Ranking minibinder variants against a Synechococcaceae diphosphokinase

An arginine flanked by prolines stands out in the loop that forms part of this binding site, next to hydrophobic residues from a helix and a strand. It belongs to the target, 2-amino-4-hydroxy-6-hydroxymethyldihydropteridine diphosphokinase from Synechococcaceae, an enzyme of folate synthesis.

Target sequence: MEPTCSTGSALAIGLGANLPSAAGGPCETLVAVRPRLESLLHIWAAEPCVLHWSPLVRSAPVGGPPGQPDYINAAVVVEVSRTPSHSAALELLHGLQQLELVFGRQRLEHWGPRSLDLDLLWWGDLTIEEPALQLPHPRWHQRAFVLAPLLAIERRSPFQAPRGYPPLTALMEATQERPPRPLLPQSHGWLAGSSATKDHQAN

Starting minibinder, 78 residues: SPELRAAIERFTRHLRRFLPGDAELDDAGRLAKEANDAGDAEGLERQYRRFDRVVDRAEEFITDPEDAIQLWRLMFEL

The two are predicted to dock like this:
């Protein structure tokens, strides 16, 4: 075993993009934010941690105006040795919000920050029930575009989801939603897989 | 990549259960394997776009949620 992170808690972040950003379409947006999110997590974790990235998935918009672009989603699960705490979760949330502002501020639109969504989904069994932050995210278990990337990660790098929920496969079945389709890796710069924050590996 | 070749085979085999004899599925599956074997990324991408159309046609015949989830898992291996 190689304990660059302890067998502590898993932290999960959902990523989503739909509207264009300065980086381009939603796929280009997620590709562009990923190194910044890795840097944020490196600093926030204070200790080396391991990141497990899902593939990108796409789904057609449901409802809303015709002509909307597809939604592109992903997830990252982070093996973190830092003990889950309310204050550390808020620190991370604020960092995620700053990244959303960077990528969501391409122009003055009343649609708000739809260019990028970064959602803190859970961190171990930490429970927070406040207006600014709820952990686990109250709907993380209800949407196929969240569950599908997490299932893809789990298949390659098992992790512990929050207690009190059915297995991810059962949650996916319960959504009764069409699973989002994967984007194939040759058409974009996003690679699913594992890396460490202080890791010298380039892959 | 032997892994990707096998993944393409499992994916097309699963879809064939719902689209028996579908010519586009069979043709795209064969060409995707050939492109993978040749390292032809552009060829592979062309066949993957055809897979999207094939999945659209198959979806109307996939009524069991377990089959839909299995299809989704197989697509992640591509």
């Amino acid at each position: 075993m190689e304990p660059t992170c302890s067998t502590g808690s898993a932290l999960a972040i959902g990523l989503g993009a739909n509207l264009p950003s300065a980086a381009g379409g939603p796929c280009e947006t997620l590709v562009a934010v990923r190194p910044r999110l890795e840097s944020l997590l490196h600093i926030w974790a204070a200790e080396p941690c391991v990141l497990h990235w899902s593939p990108l998935v796409r789904s057609a918009p449901v409802g809303g105006p015709p002509g909307q672009p597809d939604y592109i989603n992903a997830a990252v699960v982070v093996e973190v040795s830092r003990t889950p705490s309310h204050s550390a979760a808020l620190e991370l949330l604020h960092g995620l919000q700053q990244l959303e502002l960077v990528f969501g501020r391409q122009r003055l639109e009343h649609w708000g920050p739809r260019s990028l969504d970064l959602d803190l989904l859970w961190w171990g069994d930490l429970t927070i029930e406040e207006p600014a932050l709820q952990l686990p995210h109250p709907r993380w278990h209800q949407r196929a575009f969240v569950l599908a990337p997490l299932l893809a990660i789990e298949r390659r790098s098992p992790f512990q989801a929050p207690r009190g929920y059915p297995p991810l496969t059962a949650l996916m079945e319960a959504t009764q939603e069409r699973p989002p389709r994967p984007l194939l890796p040759q058409s974009h710069g996003w690679l699913a897989g594992s890396s460490a924050t202080k890791d010298h590996q380039a892959n | 990549s032997p892994e990707l070749r096998a993944a393409i085979e499992r994916f097309t085999r699963h879809l064939r259960r719902f689209l028996p004899g579908d010519a586009e599925l069979d043709d795209a599956g064969r060409l995707a394997k050939e492109a993978n074997d040749a390292g032809d990324a552009e060829g592979l991408e062309r066949q993957y776009r055809r897979f999207d159309r094939v999945v659209d046609r198959a979806e109307e015949f996939i009524t069991d949620p377990e089959d839909a989830i299995q299809l989704w898992r197989l697509m992640f291996e591509l």

That arginine is the target's Arg181, and it faces helix 3 of the binder, while helix 4 lies across the target's Ala148, Leu151 and Ala152. All structures here are computer models, and the effects on binding are predicted by scoring them, not measured. Each variant makes one substitution in the template, which is the best design so far and initially the starting sequence.

The binder's Trp72, in helix 4, rests against the target's Ala148, Leu151 and Pro179. What does Trp72→Phe do?

Predicted affinity rises sharply, and the variant becomes the template. Phe72 keeps Ala148 and Pro179 as neighbors and, in this model, trades Leu151 for Pro182. The smaller ring probably fits more easily between the target's helix and loop, and it has no polar NH group to bury.

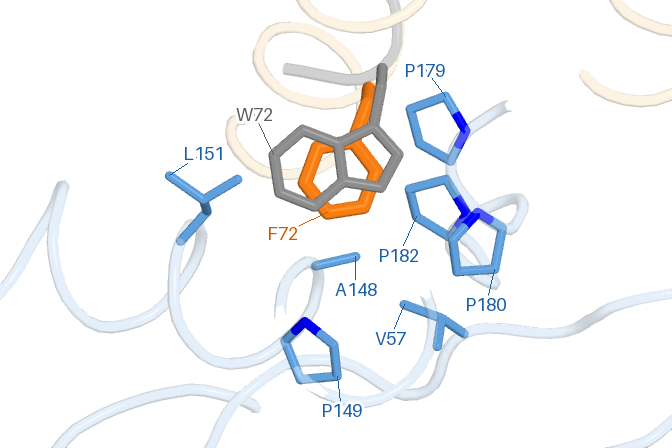
Trp72→Phe is shown with the old side chain in gray, the new one in orange, and target residues including Ala148, Leu151, Pro179 and Pro182 in blue. The close-ups each come from a single predicted structure, whose polar contacts are dashed; only those that persist from model to model count as bonds in the text.

Earlier in helix 4, Glu66 lies close to another negative charge, the target's Glu173. How does Glu66→Arg compare?

The variant scores above the template and replaces it. Arg66 only grazes Glu173, so the gain more likely comes from relieving repulsion than from forming a strong new interaction.

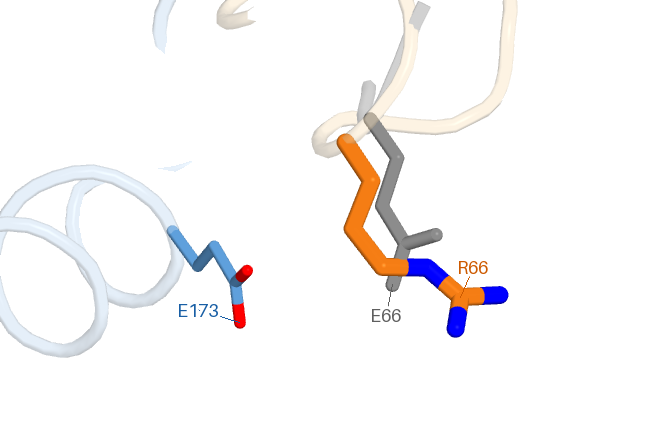
Glu66→Arg is shown beside the target's Glu173.

Glu59, in binder helix 3, lies against the target's Arg178, shares a backbone hydrogen bond with it, and forms a salt bridge with Arg181. What follows from Glu59→Phe?

Predicted affinity falls, so Glu59 stays. The phenylalanine keeps the backbone hydrogen bond and spreads along the target loop from Arg178 to Pro182, but the salt bridge is gone and the binder shifts. Some contacts appear, including a salt bridge from binder Asp56 to target Arg58, while the binder's Tyr48, Phe72 and Met75 part from Pro185, Pro179 and Arg181, respectively. Broader contact apparently does not repay the loss of the charge pair.

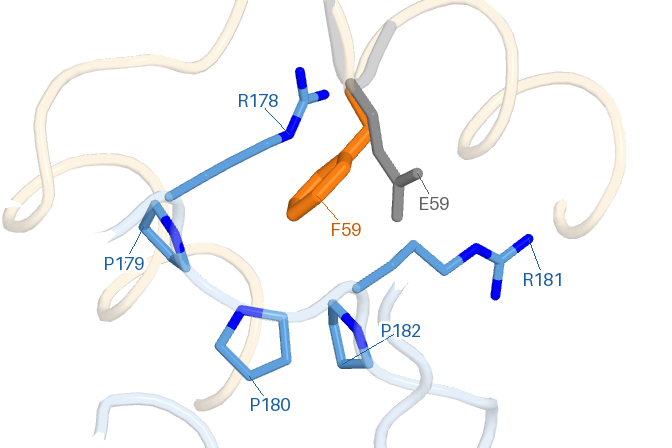
Glu59→Phe is shown along target residues Arg178 to Pro182, with the old binder laid onto the new pose.

Val55, also in helix 3, presses against the target's Arg181. How does Val55→Lys fare?

It scores far below the template and is dropped. Lys55 still touches Arg181 but brings a positive charge next to it, and the binder's Asp52 loses both its salt bridge and its backbone hydrogen bond to that arginine. Repulsion and the disturbance of Asp52 probably both contribute.

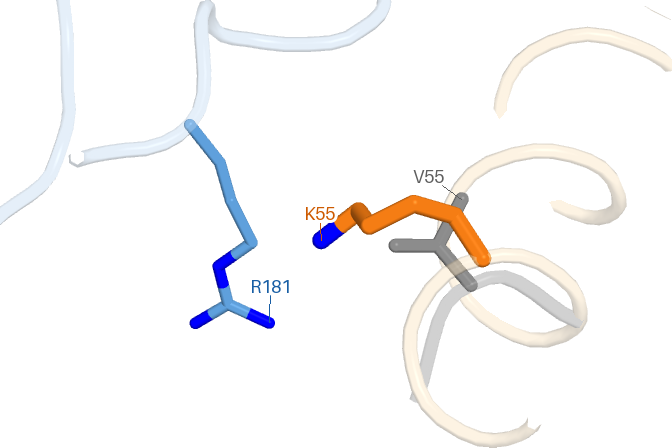
Val55→Lys is shown with the target's Arg181.

Near the binder's C-terminus, Glu77 in helix 4 forms a salt bridge with the target's Arg155. What is the effect of Glu77→Tyr?

Predicted affinity decreases, and the template is unchanged. Tyr77 lies against the target's Arg155 and Arg156 with no charge to offer them. One possible reading is that a bulky aromatic ring is poorly accommodated at this charged edge of the site.

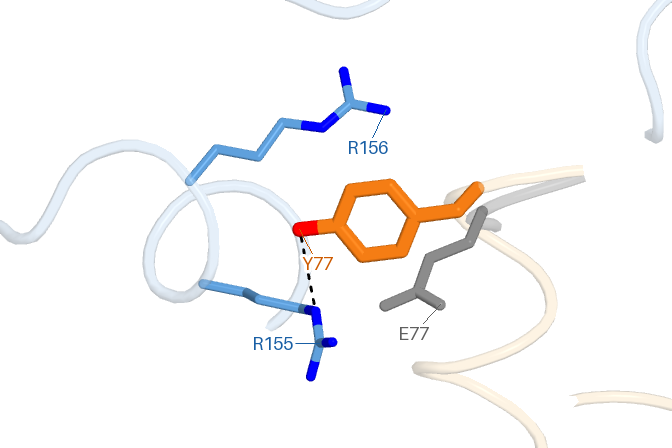
Glu77→Tyr is shown with the target's Arg155 and Arg156.

What if the same glutamate, paired with Arg155, is shortened by Glu77→Asp?

The variant scores about level with the template, which keeps Glu77. Asp77 makes the same salt bridge, suggesting that the long, flexible arginine can reach either acid.

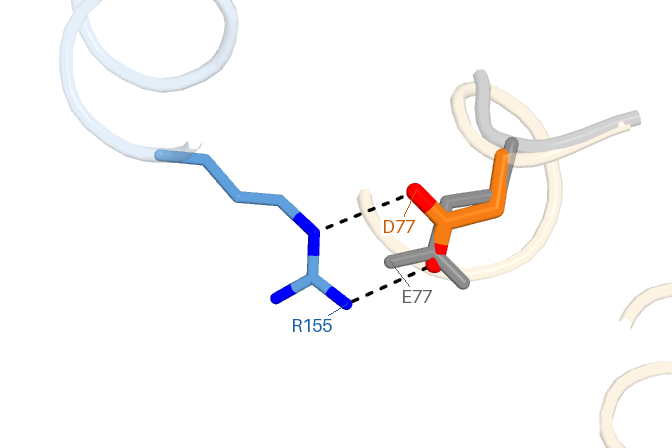
Glu77→Asp is shown next to the target's Arg155.

Phe51, in binder helix 3, makes only glancing contact with the target's Leu184. Where does Phe51→Leu rank?

This variant scores below the template and is set aside. Leu51 has no lasting contact with the target, but so small a change at the interface hardly explains the result. The ring may help support the binder's own fold.

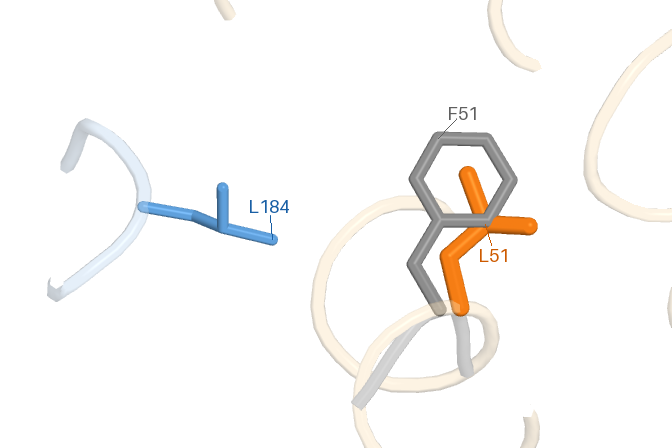
Phe51→Leu is shown with the target's Leu184.

Next door, the binder's Asp52 forms salt bridges with the target's Arg58 and Arg181, plus a backbone hydrogen bond to Arg181. What happens with Asp52→Phe?

Predicted affinity falls, and Asp52 is retained. The ring leans on the target's Arg181 and Leu184 but makes none of those polar interactions. The binder's Tyr48 also loses touch with Pro185, and its Met75 with Leu184. A spot served by neighboring arginines seems to suit a small acid better than a large hydrophobic group.

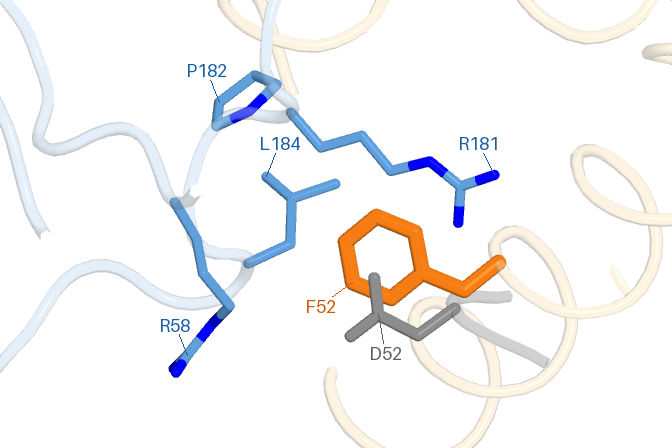
Asp52→Phe is shown among the target's Arg58, Arg181, Pro182 and Leu184.

The template's Glu59 still engages the target's Arg178 and Arg181. How does Glu59→Tyr, which supplies a ring with a hydroxyl group, perform?

It scores below the template and is not carried forward. Tyr59 runs along the target loop from Arg178 to Arg181 and hydrogen bonds to the backbone of Pro179. As with phenylalanine, the binder shifts, the salt bridge disappears, and its Tyr48, Phe72 and Met75 give up contacts on that loop. The new hydrogen bond appears to be no substitute for the negative charge.

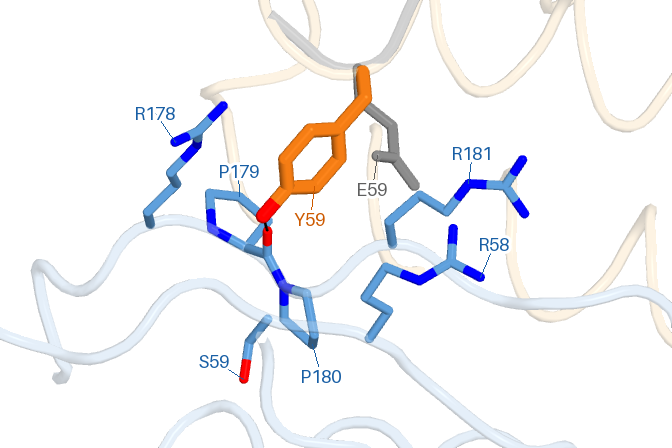
Glu59→Tyr is shown with target residues including Arg178, Pro179 and Arg181, with the old binder laid onto the new pose.

Ala68, in binder helix 4, just brushes the target's Pro179. What comes of Ala68→Met?

Predicted affinity decreases, so the alanine remains. Despite its length, Met68 only skims the target's Arg178 and Pro179. The binder's Glu59 exchanges its backbone hydrogen bond to Arg178 for a salt bridge with that residue. The extra bulk may unsettle the fit against the loop, though the contacts give no clear cause.

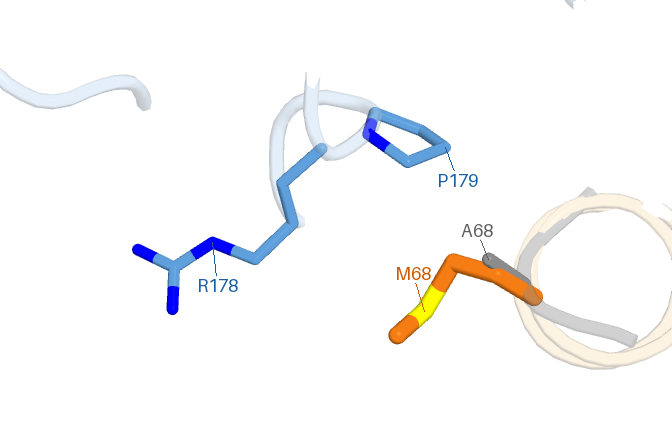
Ala68→Met is shown with the target's Arg178 and Pro179.

In helix 3, the binder's Tyr48 sits against the target's Leu184 and Pro185. How does the design respond to Tyr48→Ile?

Predicted affinity is essentially unchanged, and the template keeps Tyr48. Ile48 covers the same target residues, while the binder's Glu45 and Arg49 come into contact with Pro185. Hydrophobic contact here does not seem to require an aromatic ring.

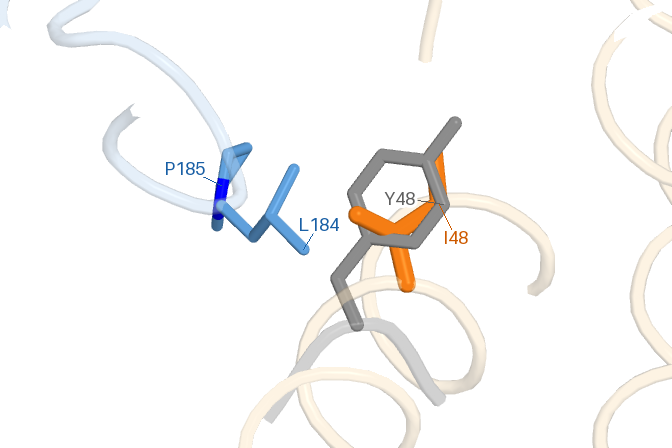
Tyr48→Ile is shown with the target's Leu184 and Pro185.

The binder's Val55 remains in contact with the target's Arg181. What does a negative charge do here, through Val55→Glu?

The variant scores below the template, so valine stays. Glu55 does form a salt bridge with Arg181, yet the binder's Asp52 loses its backbone hydrogen bond to that arginine, just as it does with Lys55. Long charged side chains of either sign may disturb the arrangement around Arg181, with repulsion plausibly making lysine the more costly.

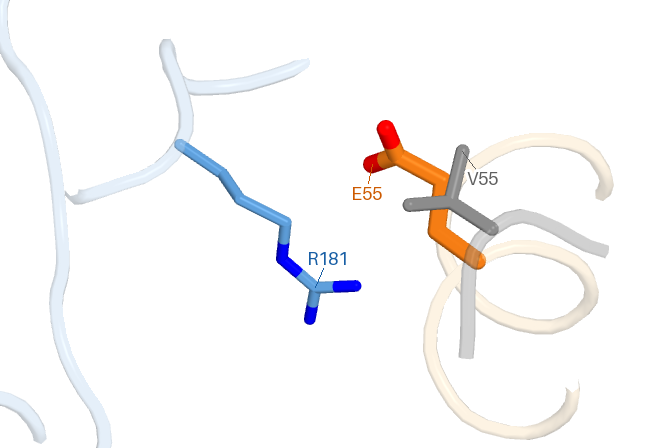
Val55→Glu is shown beside the target's Arg181.

Arg73, in binder helix 4, hydrogen bonds to the target's Thr169 and lies near the positive charge of its Arg155. What is the result of Arg73→Ile?

Predicted affinity increases greatly, and this variant takes over as the template. Ile73 gives up the hydrogen bond and nestles against the target's Leu151 and Arg155. The substitution removes a repulsion and extends the hydrophobic face of helix 4, and either effect could account for the gain.

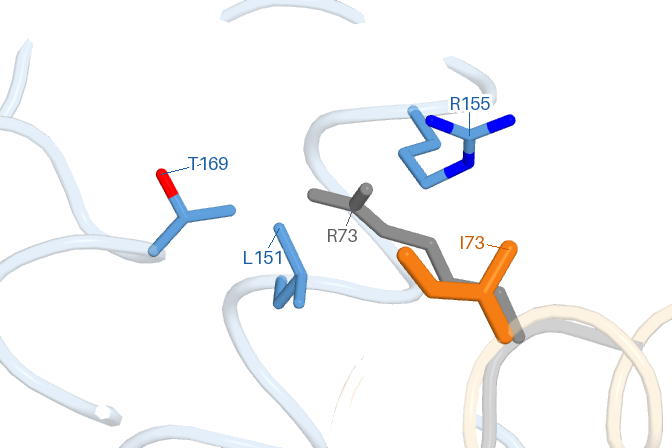
Arg73→Ile is shown with the target's Leu151, Arg155 and Thr169.

With Ile73 in place, the binder's Glu59 keeps its contact and backbone hydrogen bond with the target's Arg178 and its salt bridge with Arg181. How does Glu59→Tyr fare on this template?

Predicted affinity falls, and glutamate is kept. This time Tyr59 touches only Arg178, and the binder's Ile62 loses its own backbone hydrogen bond to that residue. Every aromatic variant at position 59 lacks the salt bridge to Arg181, which makes that loss the likeliest common cause.

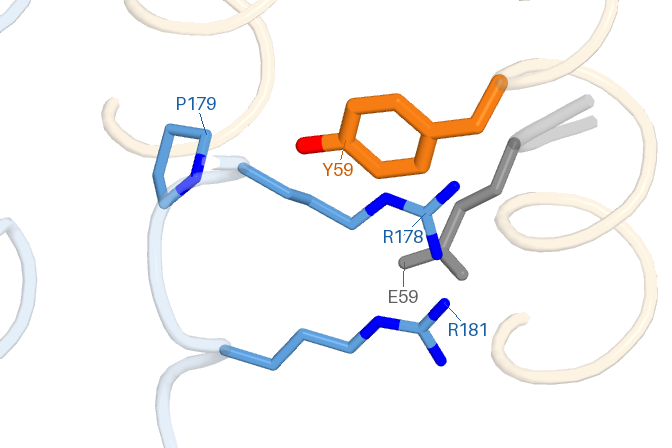
Glu59→Tyr is shown with the target's Arg178, Pro179 and Arg181.

The binder's Glu77 is still paired with the target's Arg155. What does Glu77→Leu change?

The variant scores about the same as the template, which stays as it is. Leu77 makes no consistent contact with the target, and binder Asp52 loses its salt bridge to target Arg58. The charge pair at position 77 therefore looks dispensable, at least alongside Ile73. Tyrosine's earlier penalty may reflect its bulk or the different template.

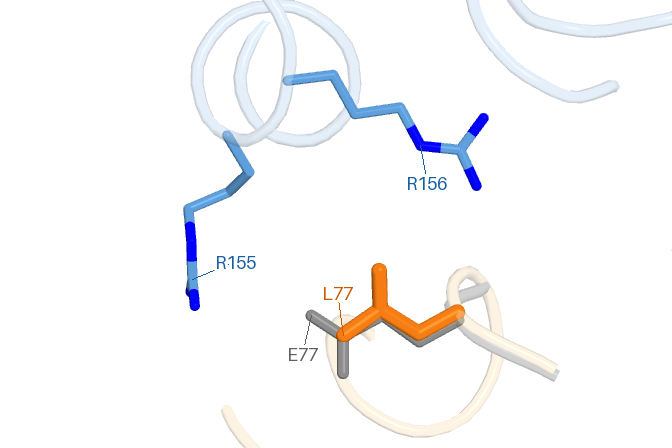
Glu77→Leu is shown with the target's Arg155 and Arg156.

The best design of the series combines Trp72→Phe, Glu66→Arg and Arg73→Ile. It scores far above the starting design, and its interface is predicted with confidence.

Final sequence: SPELRAAIERFTRHLRRFLPGDAELDDAGRLAKEANDAGDAEGLERQYRRFDRVVDRAEEFITDPRDAIQLFILMFEL

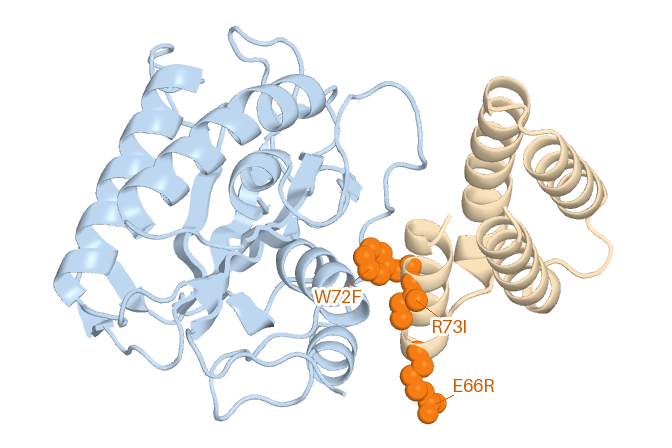
The whole final complex is shown with the target in pale blue, the binder in pale orange, and the side chains that differ from the start as orange spheres.

The predictions favor a binder with a hydrophobic face on helix 4 and an acidic face on helix 3. On helix 4, they prefer phenylalanine to tryptophan at position 72, which in the final model lies among the target's Val57, Ala148, Leu151, Ala152, Pro179 and Pro182. They also prefer isoleucine to arginine at 73, and arginine to glutamate at 66. The binder's Ile69, Met75 and Phe76 complete this face, although no variant tests them. On helix 3, the predictions favor the acids Asp52 and Glu59 around the target's Arg181, with the compact, uncharged Val55 between them.

Binder position 48 accepts tyrosine or isoleucine, and position 77 accepts either acid or leucine, while Phe51 and the small Ala68 are preferred to the replacements tried. The features predicted to weaken binding are like charges beside the target's Arg155, Glu173 or Arg181, aromatic rings in place of the binder's acids at 52, 59 or 77, and new contacts that come at the expense of the polar network around Arg181.